User: The target is the thiamine-binding protein domain-containing protein from Sulfurospirillum.

Target sequence: MSVLMEFSMFPLEGEGSISADVARIVEMVHKSGYSYKLTPMSTVVETPTMSEALKLVEEAYALLEACGRVYACLKFDIRANREDGMHQKIESVQNKLDCLITI

Starting antibody Fv, each chain numbered sequentially: VH: EVQLQQSGTVLARPGTSVKMSCKASGYDFIDYTMHWVKQRPGQGLEWIGSIDPYRGTTNYKQKFKGKAKLTAVTSASTAYMEVNSLTNEDSAVYYCTRLFFEGDETYWGQGTLVTVSA VL: DIQMTQTTSSLSASLGDRVTIGCRASQDIRRAANWYQQKPDGAVRLLIYYADRLRSGVPSRFSGSGSGTHFSLTISNLEQEDIGTYFCHQYFKTTDTFGSGTKLEIK

Co-folded model of the target and the binder:
């Protein structure tokens, strides 16, 4: 099982720093030991199960619980027999292009 | 350019405390956790703990709980470590470091040498 | 605390050799492992992060591998500048641990 999750989560209210709040979410993902990449708008994480992906979402929100309002977007691509889906998707697009793309 | 500038060499007596500083520049101080690492002469690196300067939260290696105290002053972009009840075992170089974080570089301070002698 | 064990404390090798340094975690840390080099003057630099990703600016003769509990650093085509002590490091979740280090000497 491969669960490729793209998510973003950040506060809409509060006196804190949006950049510091987001940095802590990314740090949590980094320390999770799952395969991940940052994009300009989101974090992409690959987990073996949906439960593990949702746990990361729950942990991300726990870092923002003091904020009055939180916005989040979650997208999933789930496949039963996929390994390293993060690189396979990029490589599939790359193999169809006549140029290198930034990853 | 990211820099971590640490306070100077300390000569201390057993039983006293030392407080050392780590001034950060070249990045937004509250965006990164600061870590502290001990290295005795001829020995390996030993993680002491970390402080999140945004939230003020700390994590310590078990042996350093109650021995080391980490604080930060965000307006001065400076992290501090106090080591109490000094013994000869506390003679070491102490580093502050911004350990690796998602495609970013690691940065290490130059170290603070602490020598404890009677 | 998660233990990181480097059983080889020192290693002698010749220029041009391939050396491999191992590190074992006391529990599954997935891929949350880095490798650092400490030069004889004390300077520490990151070589490998996330178990097998090469840090920008580090020569490609350095490589990392492993996940879970077993990790290794390989240096191919050994050069004089590679003298130093190599540490594995885990950052899984709340605490960090360094291995005891492997000192590399060139004979």
């Amino acid at each position: 099982m491969s669960v490729l999750m793209e998510f973003s989560m950040f506060p809409l209210e509060g006196e804190g720093s949006i950049s510091a709040d987001v940095a802590r979410i990314v740090e949590m993902v980094h320390k999770s030991g799952y395969s991940y990449k940052l994009t300009p708008m989101s974090t992409v994480v690959e987990t073996p199960t949906m439960s593990e992906a949702l746990k990361l979402v729950e942990e991300a929100y726990a870092l923002l619980e003091a904020c009055g309002r939180v916005y989040a977007c979650l997208k999933f691509d789930i496949r039963a027999n996929r390994e390293d889906g993060m690189h396979q998707k990029i490589e599939s697009v790359q193999n169809k292009l006549d140029c290198l793309i930034t990853i | 350019e990211v820099q971590l500038q640490q306070s100077g060499t300390v000569l201390a007596r057993p039983g006293t405390s030392v407080k050392m500083s780590c001034k950060a520049s070249g990045y937004d101080f509250i965006d990164y956790t600061m870590h502290w690492v001990k290295q005795r002469p001829g020995q390996g690196l030993e993680w002491i703990g970390s402080i999140d300067p945004y939230r003020g939260t700390t994590n310590y290696k078990q042996k350093f709980k109650g021995k080391a105290k980490l604080t930060a002053v965000t307006s001065a972009s400076t992290a501090y470590m106090e080591v109490n009840s000094l013994t000869n075992e506390d003679s070491a170089v102490y580093y502050c470091t911004r350990l690796f974080f998602e495609g970013d570089e690691t940065y290490w301070g130059q170290g603070t040498l602490v020598t404890v002698s009677a | 605390d998660i233990q990181m064990t480097q059983t080889t404390s020192s290693l002698s090798a010749s220029l041009g050799d391939r050396v491999t340094i191992g590190c074992r975690a006391s529990q599954d840390i997935r891929r949350a492992a880095n490798w650092y080099q400490q030069k004889p003057d004390g300077a520490v630099r990151l070589l490998i992060y996330y178990a097998d990703r090469l840090r920008s600016g580090v020569p490609s003769r350095f490589s990392g591998s492993g996940s879970g509990t077993h990790f290794s650093l390989t240096i191919s085509n050994l050069e004089q500048e590679d003298i130093g002590t190599y540490f594995c490091h885990q950052y899984f979740k709340t605490t960090d641990t360094f291995g005891s280090g492997t000192k590399l000497e060139i004979k």

All structures and effects here come from computation, not from experiment.

What is the predicted binding consequence of Y to K at position 54 of the heavy chain?

Model: Greatly reduced binding is predicted. In CDR-H2, heavy Y54 rests against the target's G16, S17, A20 and D21, hydrogen bonding to D21 and the S17 backbone. The lysine variant yields no reliable pose, so its contacts are unknown. A flexible charged chain probably cannot replace the ring's broad surface.

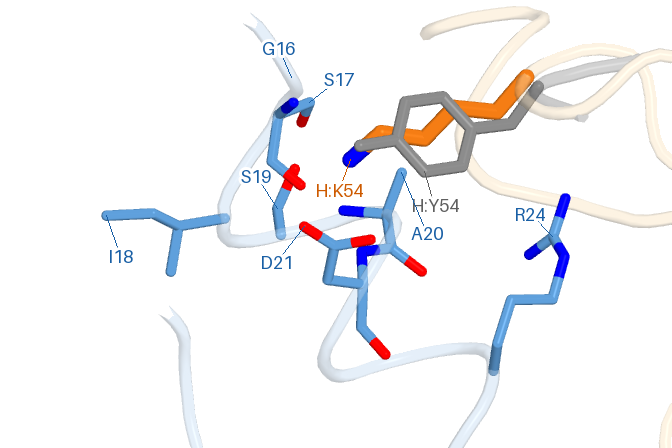
Heavy Y to K at position 54, overlaid on the parent's pose near target S17, A20 and D21, with the old side chain gray, the new one orange and target residues blue. Throughout, dashed lines are the polar contacts of just the one model drawn; the description keeps to bonds found in a majority of the models.

User: Does R to Y at light position 30 favour or disfavour binding?

Model: It is predicted to disfavour binding strongly. This CDR-L1 arginine hydrogen bonds to the target's Y34 and S32 backbone and forms a salt bridge with E52. Tyrosine still lies against G33 and Y34, but its only hydrogen bond is to E52. New contacts appear at target H30, while light D96 loses its salt bridge to target K31. The arginine's polar network seems hard to replace.

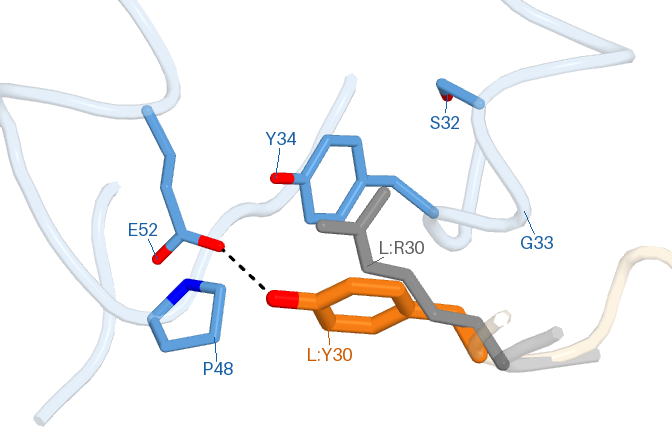
Light R to Y at position 30, with target S32, G33, Y34 and E52.

User: Is binding tighter, looser or the same with T to D at heavy position 33?

Model: Much looser, by prediction. Heavy T33, in CDR-H1, hydrogen bonds to the target's E27. The variant cannot be placed with confidence, but aspartate would plausibly swap a hydrogen bond donor for a negative charge facing another.

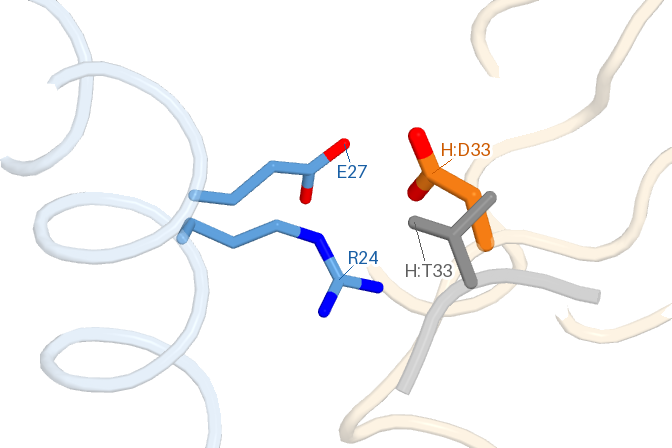
Heavy T to D at position 33, with target R24 and E27.

User: How would you classify D to Y at heavy position 52?

Model: Strongly detrimental to predicted affinity. Heavy D52, in CDR-H2, sits against the target's R24 and forms a salt bridge with it. No dependable pose emerges with tyrosine, which removes the complementary charge and may also crowd the site.

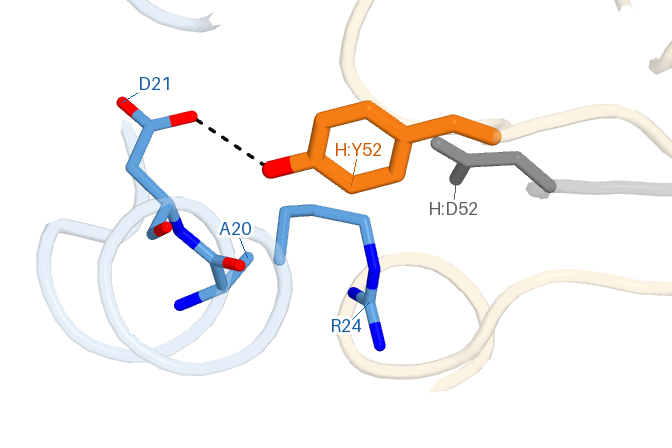
Heavy D to Y at position 52, with target A20, D21 and R24.

User: What does Y to F at light position 50 do to binding?

Model: It enhances predicted binding, and this variant becomes the parent sequence. In CDR-L2, the tyrosine covers target G33 through Y36 and hydrogen bonds to the backbone of G33, Y34 and S35. Phenylalanine gives up those bonds, keeps the packing and reaches target H30, which also gains a hydrogen bond from light Y91. The hydroxyl's bonds may not repay the cost of taking it out of water.

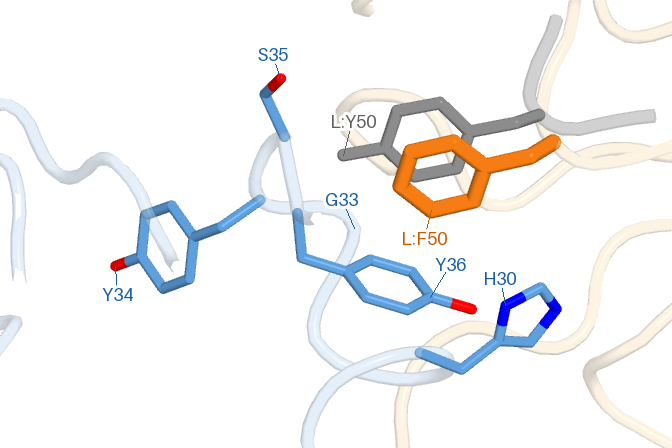
Light Y to F at position 50, with target H30 and G33 through Y36.

User: Is F to L at light position 92 favourable or unfavourable?

Model: Unfavourable, according to the prediction. Both side chains lean on the target's S32 from CDR-L3, but with leucine, light R30 loses its hydrogen bond to target Y34. The ring may help hold that neighbouring arrangement in place.

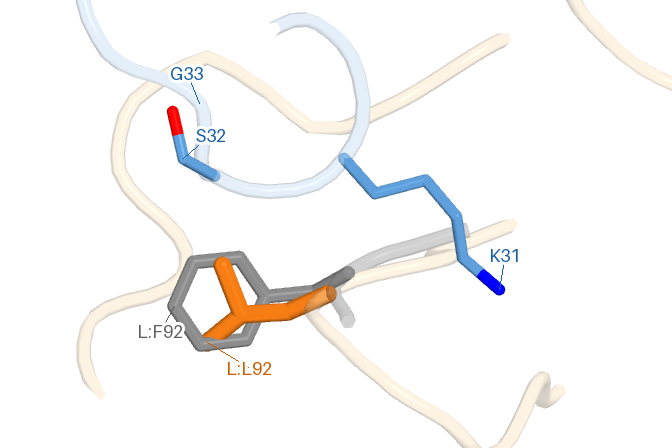
Light F to L at position 92, with target K31, S32 and G33.

User: What is the verdict on L to N at heavy position 99?

Model: Predicted binding is about the same, so the parent sequence stands. The CDR-H3 leucine has no lasting contact with the target, whereas asparagine hydrogen bonds to its E27. The new bond may simply replace one to water.

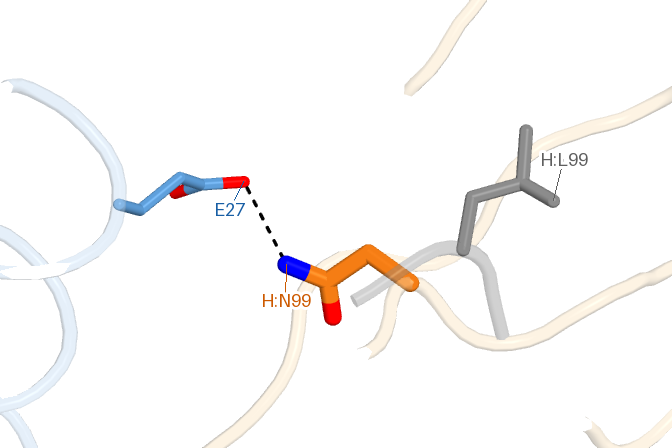
Heavy L to N at position 99, with target E27.

User: Is R to K at light position 30 enhancing, neutral or detrimental?

Model: Detrimental to modelled affinity. Lysine stays against target G33 and Y34 but loses the hydrogen bonds to S32 and Y34 and the salt bridge with E52. Positive charge alone appears insufficient. Arginine's reach and branched hydrogen-bonding tip, missing from both lysine and tyrosine, probably matter.

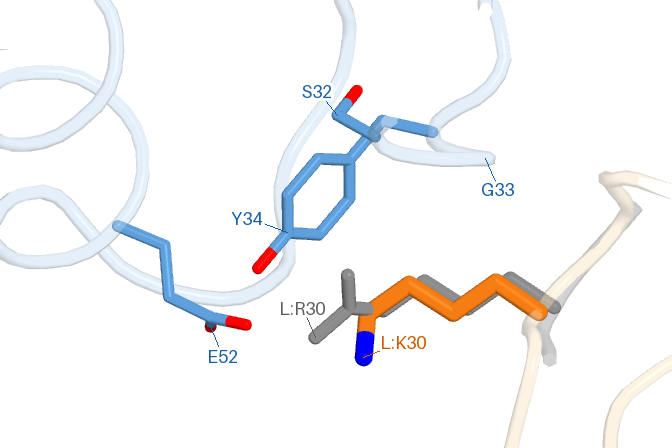
Light R to K at position 30, with target S32, G33, Y34 and E52.

User: How does binding respond to F to V at light position 92?

Model: It is predicted to fall sharply. Phenylalanine sits against the target's S32, while valine only grazes K31 and S32. Light R30 again loses its bond to target Y34, and light K93 loses its backbone-to-backbone bond with target K31. Shortening this side chain seems to loosen its surroundings.

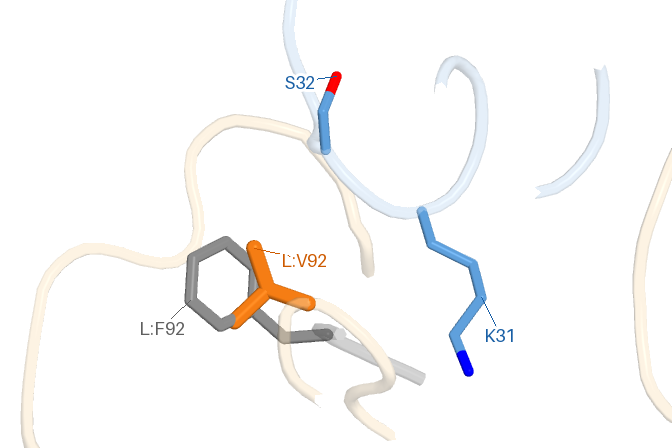
Light F to V at position 92, with target K31 and S32.

User: Does F to W at light position 92 help or hinder binding?

Model: It hinders predicted binding greatly. Tryptophan keeps the contact with target S32 and adds a hydrogen bond to its backbone, so the contacts do not explain the drop. With both smaller and larger replacements faring worse, the site may need phenylalanine's particular size and shape.

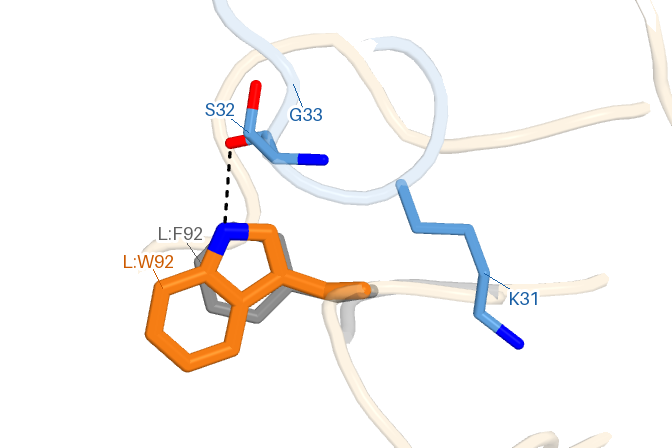
Light F to W at position 92, with target K31, S32 and G33.

User: Tighter, looser or the same for F to M at light position 50?

Model: Tighter in the prediction, making this variant the parent sequence. Phenylalanine spans target H30 and G33 through Y36, while methionine keeps only Y36. However, light R31 now meets target S35, and light R53 hydrogen bonds to it. Further off, heavy Y54 trades target G16 for R24, and light Y91 loses its bond to target H30. A flexible nonpolar chain may let its neighbours settle better against the target's strand.

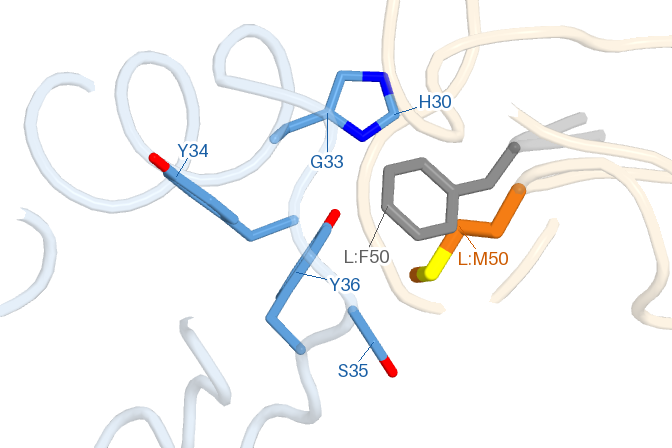
Light F to M at position 50, with target H30 and G33 through Y36.

User: How does Y to R at heavy position 54 rate for affinity?

Model: It is computed to be highly detrimental. Arginine forms a salt bridge with target D21, but loses tyrosine's packing and its bond to the S17 backbone, and brings positive charge close to target R24. Heavy D31 also loses its packing against target S19. As with lysine, losing the ring and adding a cation near R24 are likely causes.

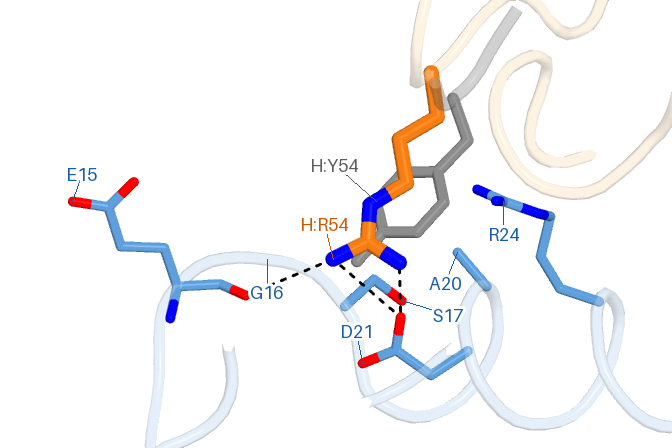
Heavy Y to R at position 54, with target S17, A20, D21 and R24.

User: What follows for binding from Y to D at light position 91?

Model: Predicted binding is essentially unaltered, and the edit is not kept. The CDR-L3 tyrosine lies against target H30 and K31. Aspartate hydrogen bonds to H30 instead, and heavy Y54 regains target G16. The polar contact may roughly offset the lost packing.

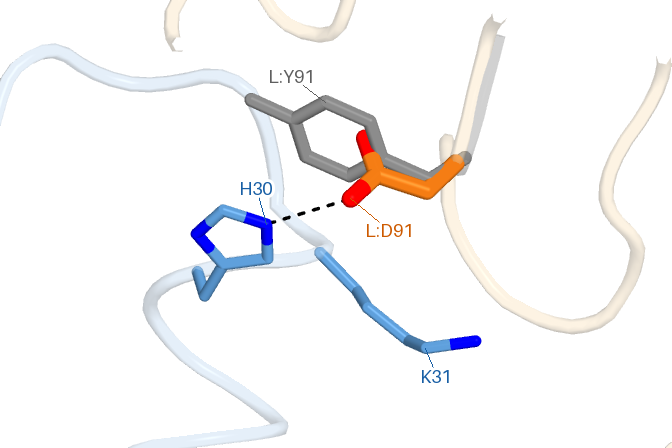
Light Y to D at position 91, with target H30 and K31.

User: Does binding gain or lose from E to M at heavy position 102?

Model: Neither appreciably, as modelled, so the parent sequence keeps glutamate. That CDR-H3 side chain touches target Y36 and L38, while methionine touches A23, V26 and L38. Although a nonpolar chain should suit this patch, it seems only to exchange comparable contacts.

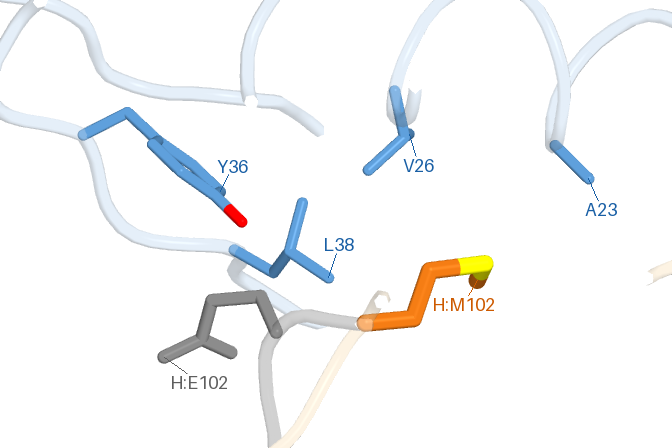
Heavy E to M at position 102, with target A23, V26, Y36 and L38.

User: What is your verdict on D to T at heavy position 31?

Model: About the same predicted binding, and the edit is set aside. The CDR-H1 aspartate hydrogen bonds to target S19 and the A20 backbone. Threonine loses these, but the bond from its own backbone to target R24 remains, suggesting the side chain contributes little overall.

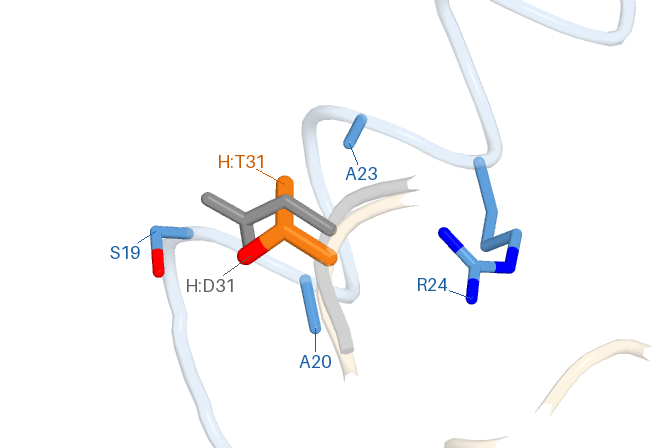
Heavy D to T at position 31, with target S19, A20, A23 and R24.

User: How would you class R to K at light position 31?

Model: Neutral for predicted affinity, so arginine stays. Lysine drops the contact with target S35 but preserves the backbone-to-backbone hydrogen bond with G33. Unlike its neighbour light R30, this CDR-L1 residue appears to work mostly through its main chain.

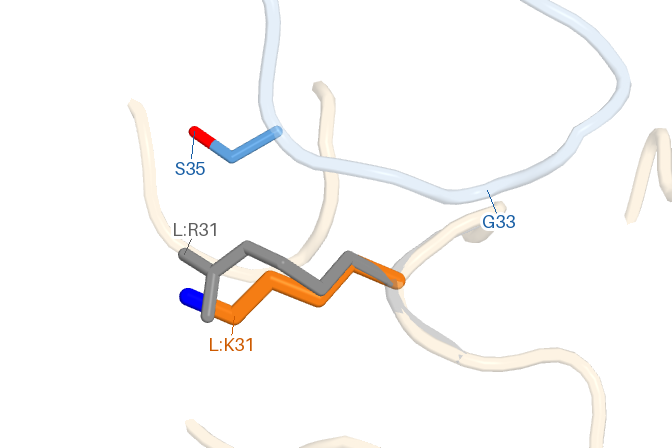
Light R to K at position 31, with target G33 and S35.

User: What is the consequence of K to Q at light position 93?

Model: Binding is predicted to be largely unchanged, and the parent sequence is retained. Both residues hydrogen bond to target K31 through the CDR-L3 backbone, which probably explains why the charge is dispensable.

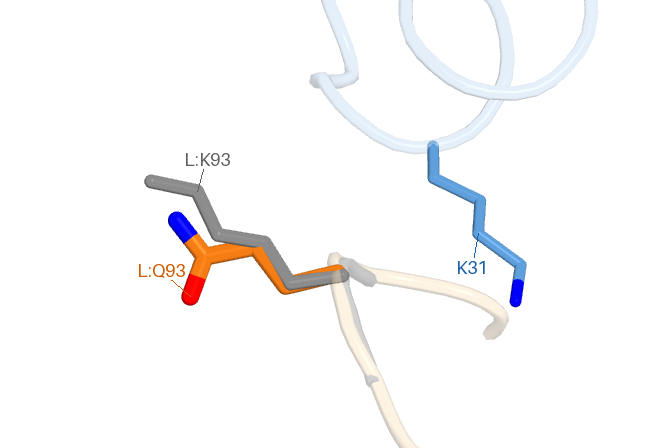
Light K to Q at position 93, with target K31.

User: Which design is best overall?

Model: The one with methionine in place of tyrosine at light position 50, reached by way of phenylalanine. That is its only difference from the start, yet it is predicted to bind far better, with a confidently modelled interface.

Final sequence: VH: EVQLQQSGTVLARPGTSVKMSCKASGYDFIDYTMHWVKQRPGQGLEWIGSIDPYRGTTNYKQKFKGKAKLTAVTSASTAYMEVNSLTNEDSAVYYCTRLFFEGDETYWGQGTLVTVSA VL: DIQMTQTTSSLSASLGDRVTIGCRASQDIRRAANWYQQKPDGAVRLLIYMADRLRSGVPSRFSGSGSGTHFSLTISNLEQEDIGTYFCHQYFKTTDTFGSGTKLEIK

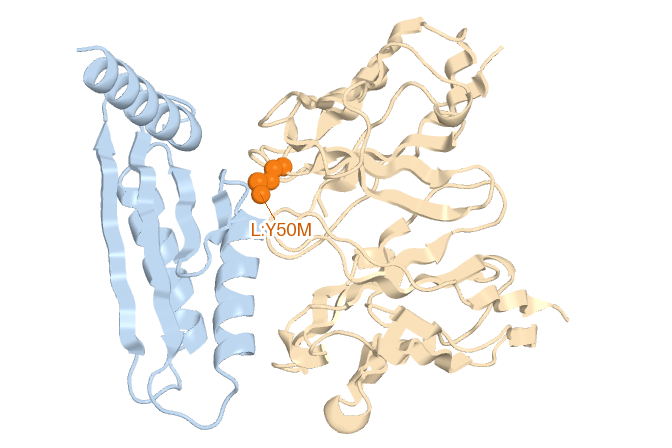
The final complex, with the target pale blue, the binder pale orange and the changed side chain as orange spheres.

User: What does this target want from a binder?

Model: Along the target's helix, the predictions favour tyrosine at heavy 54 against A20 and D21, aspartate at heavy 52 paired with R24, and threonine at heavy 33 bonding to E27. From target S32 to Y36, they favour arginine at light 30, phenylalanine at light 92 and a nonpolar side chain at light 50, with methionine the best of those tried.

Heavy 31, 99 and 102 and light 31, 91 and 93 each tolerate the replacement tried, with no predicted gain. The predictions argue against a cation at heavy 54, an acid at heavy 33, a bulky neutral ring at heavy 52, replacing the arginine at light 30 and resizing light 92. They also caution against choosing an edit just because it adds a hydrogen bond or salt bridge.